# Side-chain swaps in a minibinder against a DUF924 protein

The target is a DUF924 domain-containing protein from Betaproteobacteria.

Target sequence: MQHYTDAILEFWFGGADDSFLSVPRSAWFKKDDVFDGVIRERFLETWRQARAGELPPDADDARRGLAWLILTDQFPRNLFRGSAEAFATDGLALAWARRMVELGLDRQLPHIARTFVYLPFEHSESLADQDEAVRLFETMAEDAAMARFIDYAHRHRDVIVRFGRFPHRNAALGRVDTPDERTYLAEPGAGF

Starting binder sequence: MLTAEELFEMAIRGERVSEENYRAFLLAYWRLRKEAPNSAKAKFYAELHDKLKKQHDPDEMPL

Structure prediction before any mutation:
Amino acid sequence: MQHYTDAILEFWFGGADDSFLSVPRSAWFKKDDVFDGVIRERFLETWRQARAGELPPDADDARRGLAWLILTDQFPRNLFRGSAEAFATDGLALAWARRMVELGLDRQLPHIARTFVYLPFEHSESLADQDEAVRLFETMAEDAAMARFIDYAHRHRDVIVRFGRFPHRNAALGRVDTPDERTYLAEPGAGF
Amino acid sequence: MLTAEELFEMAIRGERVSEENYRAFLLAYWRLRKEAPNSAKAKFYAELHDKLKKQHDPDEMPL
């Protein structure tokens, strides 16, 4: 009987051991209805359980803790594109990510997988959390494979410094753009 | 290792900058923005960063 966290890691990384956890995957960086459909078919009900507080994260296992963050931070973005629901469990994910860092569970993971422990900080609209995201990502600066991930952390922080929030979320969240945000969103490649 | 000016000329011509030069640029850029964020050099590096990131981002969808 497969634990649900193993199923998440096998889906997201192609496997659960370090050889898979060390490899970036192109599917993470694009909209793909087939990929999203698999998440919906296999993991939507699991996500609903986590949202309801019925599926607490496992403090004894870094890989299981990582899978829970993918479930609560990443999967809603695939499941609910363009909707406020995409962000509904960001607070739960961030609380667990803080706990994983406090416990040192992040440091047991390969750098590519460790990214997903730090993304909840990068997804926060709090400047303090953005500062922590940059700090955590920069701990991996000697690894050449991490350069673009560290750069994304800086780009996210730059947006929060400029606007205090992520303007690209305004439509989904029912927030009215400021004039400066409207100009920003009209630029080619808006966001980063 | 190419200078920022050389990288800028490559970007204007539509030439792809190597991963090695891009990483070296990013490290210099991150350091510069901590040490001299309002300098003319930091503003130039920010412009160069905007041009180079498009060559090296896989699909422009952040995580």

None of these binders was made or tested, so every structure and binding effect is a prediction.

## Design 1: R33S+K34V

Problem: Is R33S+K34V predicted to compromise binding relative to the incumbent, the best design so far, which here is the starting binder?

Solution: Yes, severely, and the incumbent stays. On binder helix 2, R33 forms a salt bridge with target D158, and K34 with target E138. Serine and valine are short and uncharged, and the variant has no reliable modelled placement. Lost charge pairing is a likely cause, though the swaps cannot be judged separately.

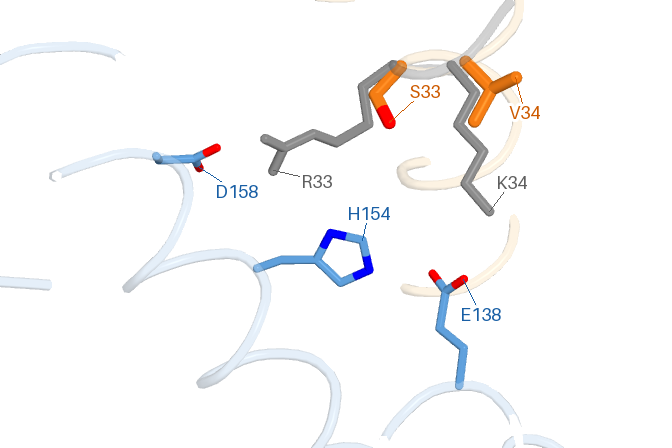
R33S+K34V laid onto the earlier design's pose near target E138, H154 and D158, with old side chains gray, new ones orange and target residues blue. Dashes in these pictures mark polar contacts in a single prediction; a bond that most other predictions lack is treated as absent in the text.

## Design 2: R23W

Problem: Does R23W help or harm predicted binding?

Solution: It harms it greatly and is dropped. Binder R23, on helix 2, lies against target A144 and A147. With tryptophan there, no dependable complex emerges. A flexible arginine can drape over these small alanines, whereas a broad, rigid ring may not fit between the helices.

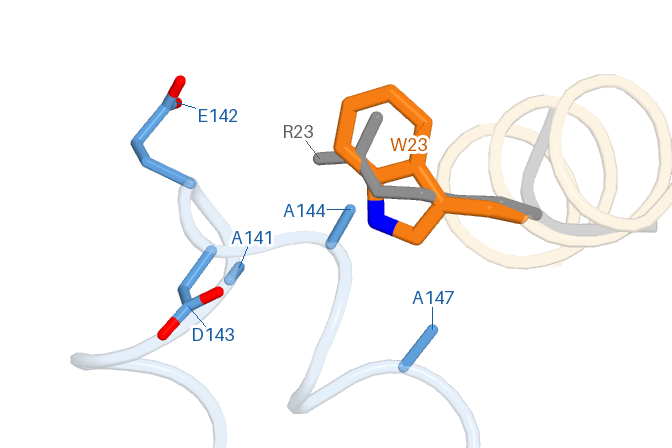
R23W beside target A141, E142, D143, A144 and A147.

## Design 3: L26Q+P58Y+E60Y

Problem: Is modelled binding diminished in the L26Q+P58Y+E60Y variant?

Solution: Yes, sharply, so the incumbent holds. Binder L26, on helix 2, rests on target A147 and D151, while P58, on helix 3, meets target F29 and R148. The binder's loop residue E60 has no lasting partner. The variant's position on the target is uncertain. Making the leucine polar or replacing the compact proline could each disturb the fit, but no single swap can be blamed.

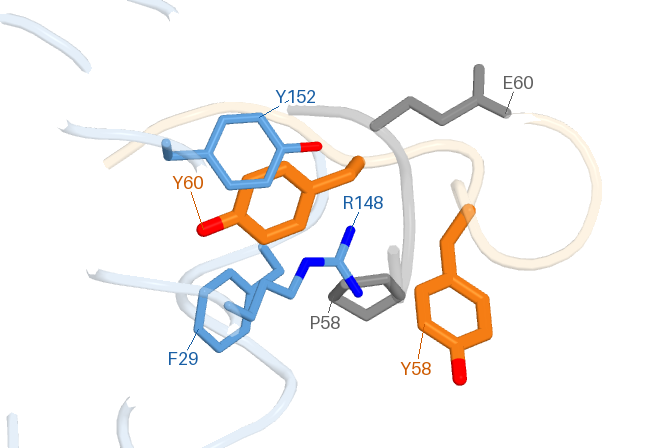
P58Y and E60Y near target F29, R148 and Y152.

## Design 4: D59I

Problem: After D59I, does predicted binding go down?

Solution: No, it stays about level, and the swap is not kept. Binder D59, on helix 3, only grazes target F29 and K30, while isoleucine settles against F29. Nearby contacts reshuffle: binder L63 gains target H156 and H168 but leaves W28, and binder D57 replaces P62 against target Y152. Binder M61 also loses target K30. The gains and losses seem to cancel.

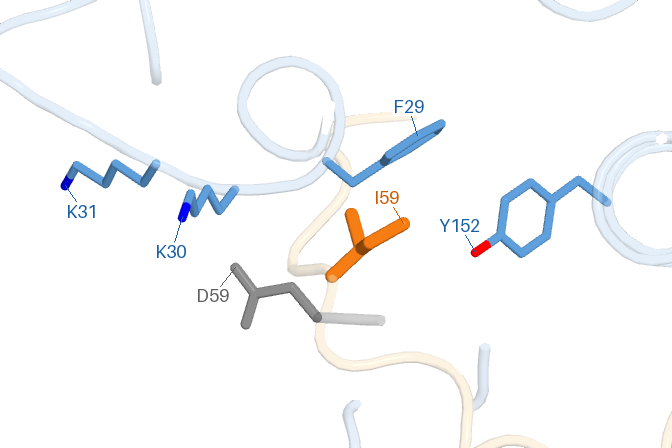
D59I with target F29, K30, K31 and Y152.

## Design 5: M61Q

Problem: Is the M61Q variant expected to bind less or more avidly than the incumbent?

Solution: More avidly, and it becomes the incumbent. Binder M61, in the tail loop, lies against target F29 and K30. Glutamine keeps that packing and adds a hydrogen bond to the backbone of target K31, although binder R23 slips off target A144. Glutamine offers similar reach with a polar tip, which probably suits the exposed backbone of this target loop.

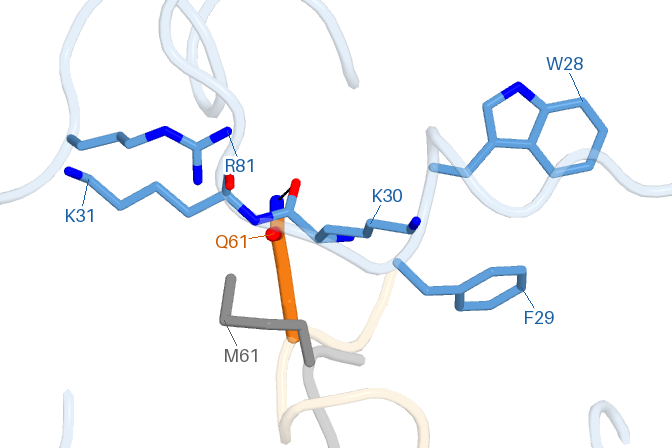
M61Q among target W28, F29, K30, K31 and R81.

## Design 6: R33S+P62Y

Problem: Does the R33S+P62Y variant gain or lose predicted affinity?

Solution: It loses affinity and is set aside. Serine at binder position 33 gives up the salt bridge to target D158. In the binder's tail, P62 nestles against target Y152 and F192, but tyrosine finds no stable contact. Proline's ring may both shape the tail and fit these aromatics. Either loss could explain the decline.

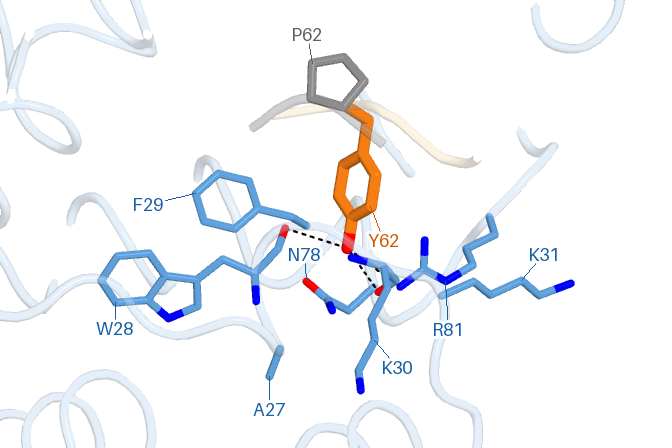
P62Y with target A27, W28, F29, K30, K31, N78 and R81.

## Design 7: R23L+R33Q

Problem: Does R23L+R33Q compromise computed binding?

Solution: Yes, badly, and the incumbent remains. Binder R23 touches target A147, and R33 pairs with target D158. With leucine and glutamine in their places, the binder cannot be positioned with confidence. Helix 2 loses positive charge along a partly acidic target surface, which may matter. Every design replacing either arginine has fared poorly, though R33 has never been changed alone.

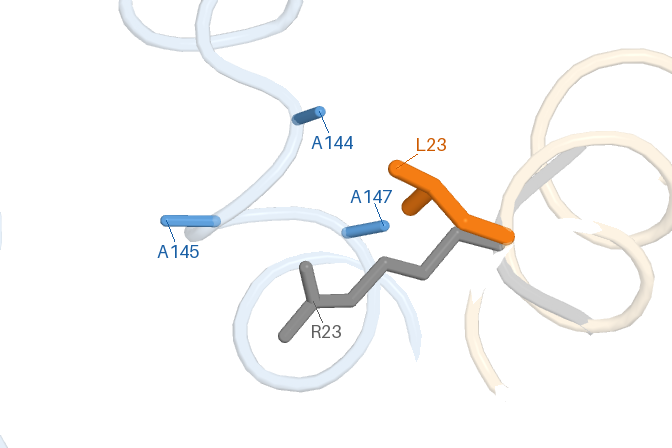
R23L laid onto the earlier design's pose beside target A144, A145 and A147.

## Design 8: H49Y+E60F

Problem: Is H49Y+E60F predicted to help or harm binding?

Solution: It helps, and both swaps are carried forward. Binder H49, on helix 3, hydrogen-bonds to target D151 and leans on D151 and R155. Tyrosine hydrogen-bonds to both, plausibly because its hydroxyl can donate and accept. In the binder's tail, the unengaged E60 becomes a phenylalanine lying against target Y152.

The gain comes despite binder P62 leaving target Y152 and binder L63 leaving target F149. Like charges also approach, binder R23 near target R148 and binder D57 near target D151. This design alone cannot divide the credit between its swaps.

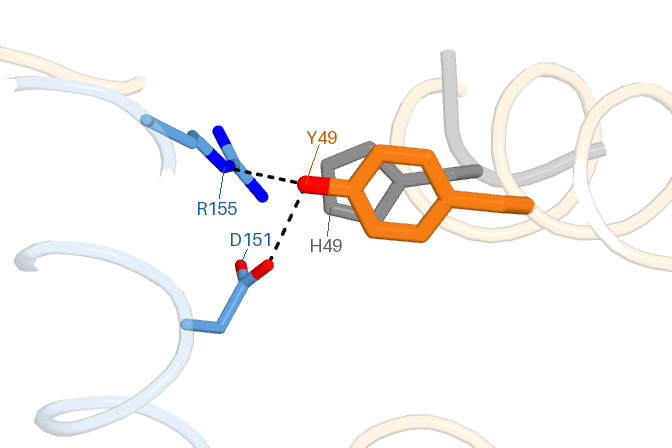
H49Y facing target D151 and R155.

## Design 9: H56P+L63A

Problem: Is predicted binding diminished by H56P+L63A?

Solution: Yes, drastically, and neither swap is kept. Binder H56, on helix 3, hydrogen-bonds to target R148. The binder's terminal L63 tucks against target W28, F29 and L119, its backbone bonding to H123. Neither replacement holds a contact. Binder D57 also loses its salt bridge to target R155, and binder P62 leaves target F192. Proline may distort the helix, and alanine is probably too small for the hydrophobic pocket.

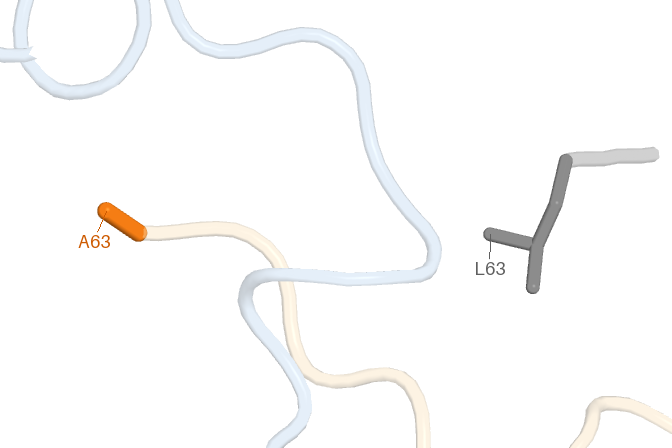
L63A, with the old binder laid onto the new pose and no target residue close enough to draw.

## Design 10: R31K+K51R+H56F

Problem: With R31K+K51R+H56F, does modelled binding go down?

Solution: Yes, it goes down, so the incumbent stands. Binder positions 31 and 51, on helices 2 and 3, stay positive and have no regular target partner before or after. Phenylalanine at binder position 56 cannot reproduce histidine's side-chain hydrogen bond to target R148, and merely brushes R148, Y152 and R155. Binder Y22 and L26 also leave R148, with Y22 shifting to target D151 and R155. A looser hold on R148 is the likeliest explanation, although H56F is not tested alone.

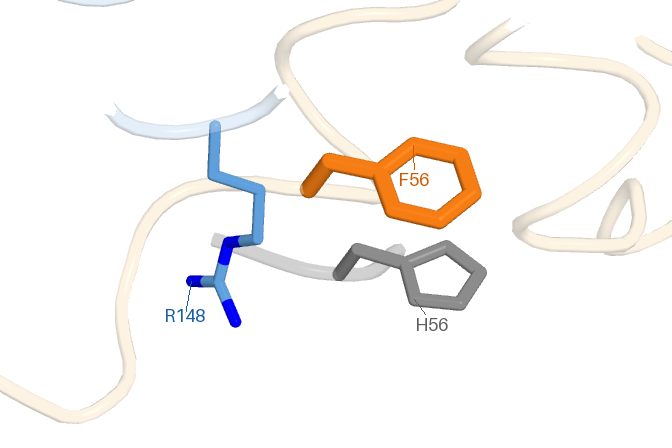
H56F next to target R148.

## Design 11: L7Q+F8Y+D50E

Problem: Should the L7Q+F8Y+D50E variant be expected to bind less or more avidly than the incumbent?

Solution: More avidly, so it takes over as incumbent. Binder positions 7 and 8 on helix 1, and 50 on helix 3, make no sustained target contact in either form. Elsewhere, the backbone of binder H56 gains a hydrogen bond to target R148, and binder P62 returns to target Y152. The like-charge approaches at binder R23 and D57 disappear, as does a salt bridge from D57 to target R148. The swaps may subtly adjust how the helices sit, but the contacts do not reveal how.

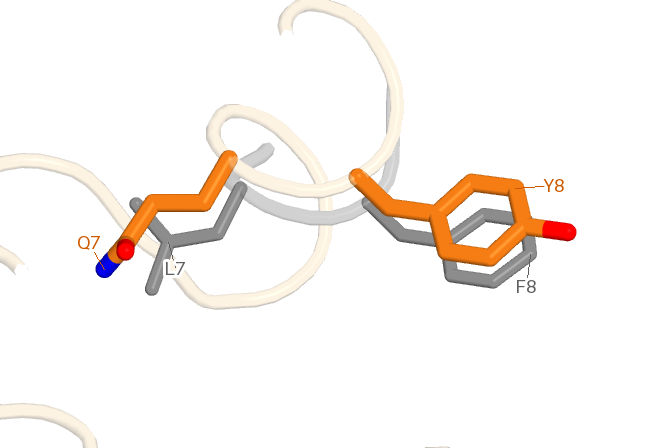
L7Q and F8Y, with no target residue near enough to draw.

## Design 12: K53Y+Q61H

Problem: Does K53Y+Q61H bring a gain or a loss in computed affinity?

Solution: A loss, and the incumbent stays. Binder K53, on helix 3, lies against target R155 despite their like charges. Tyrosine removes that repulsion and touches target Y152 and R155, but binder D57 loses its salt bridge to R155. Binder Q61 now packs against target F29 and shares a backbone-to-backbone hydrogen bond with it, whereas histidine only skims W28 and F29. These losses apparently outweigh any electrostatic relief.

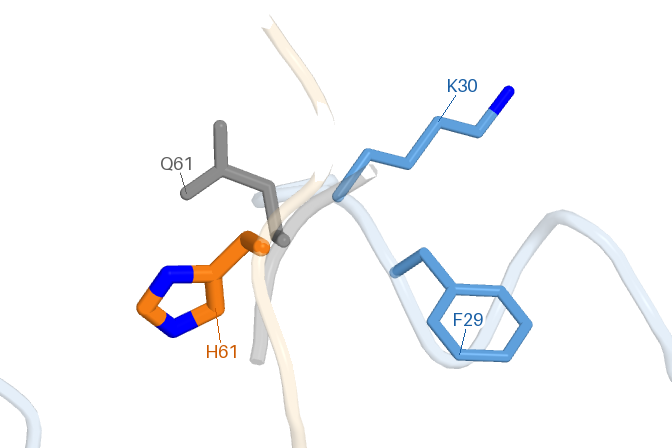
Q61H near target F29 and K30.

## Design 13: L27Y

Problem: Is L27Y predicted to compromise binding?

Solution: Yes, heavily, and it is discarded. Binder L27, on helix 2, sits on target A147. Tyrosine keeps that contact, reaches target A141 and hydrogen-bonds to its backbone. Binder W30 gains target A147 and I150, and binder K34 pairs with target E138. However, binder L26 loses target A147 and R148. The larger ring may shift the helix out of its preferred seat, so added contacts need not mean a better fit.

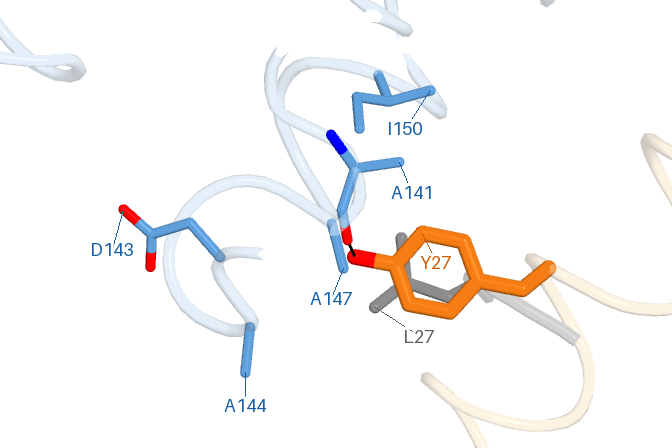
L27Y beside target A141, D143, A144, A147 and I150.

## Design 14: F60E

Problem: Does F60E help or harm modelled binding?

Solution: Neither, really, and the incumbent keeps F60. This binder phenylalanine touches target F29, R148 and Y152, while glutamate retains only F29. The ring's extra packing therefore seems dispensable. That points to H49Y as the more useful swap in design 8, though the surrounding sequence has since changed.

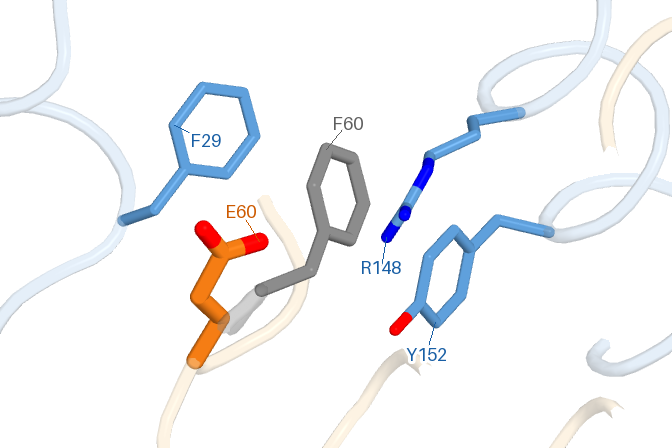
F60E with target F29, R148 and Y152.

## Design 15: Y49F+Q61F

Problem: Is predicted binding diminished in the Y49F+Q61F variant?

Solution: Yes, greatly, and the incumbent is retained. Without its hydroxyl, binder residue 49 loses the hydrogen bonds to target D151 and R155 and simply rests on R155. Phenylalanine at binder position 61 still touches target F29, but the backbone hydrogen bond is gone, perhaps because the ring shifts the tail. Both positions appear to benefit from polar bonding, though their shares of the loss are unknown.

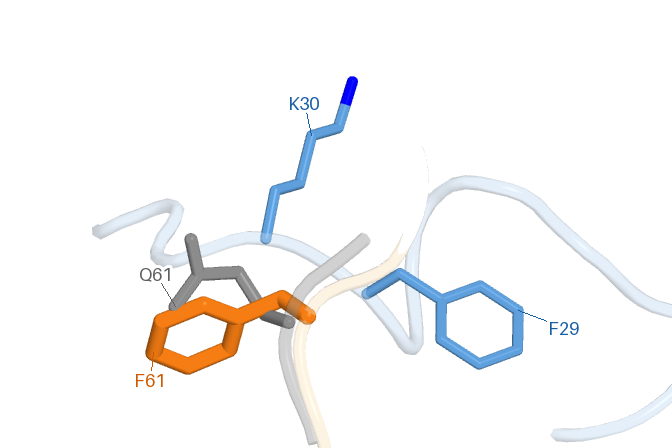
Q61F beside target F29 and K30.

## The best design

Design 11 is the best overall and is predicted to bind far better than the start. It carries L7Q+F8Y+H49Y+D50E+E60F+M61Q, and its interface is modelled with confidence.

Final binder sequence: MLTAEEQYEMAIRGERVSEENYRAFLLAYWRLRKEAPNSAKAKFYAELYEKLKKQHDPDFQPL

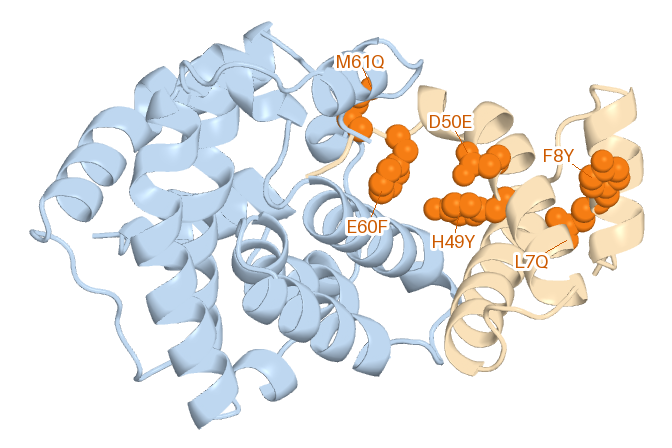
The whole final complex, with the target pale blue, the binder pale orange and side chains that differ from the start as orange spheres.

## What this target wants

Along the target helix running from A147 to D158, the predictions favor a close fit with well-placed polar partners. Binder R23, L26 and L27 cover target A147, and large rings at 23 or 27 are best avoided. Binder W30 meets target D151 and H154, while R33 supplies a positive charge for D158. From binder helix 3, Y49 bridges target D151 and R155, H56 hydrogen-bonds to R148, and the acidic D57 pairs with R155.

In the binder's tail, the predictions favor glutamine at 61 beside target F29 and proline at 62 against Y152 and F192. They also favor leucine at 63, in the pocket of target W28, F29, F116, L119 and F149. Binder positions 59 and 60 tolerate either the acidic or the hydrophobic residues compared there.

Designs that strip the charge from binder position 33, remove hydrogen-bonding groups at 49, 56 or 61, or shrink residue 63 all fare worse in the predictions. Those swaps come in combinations, so each individual warning remains an inference.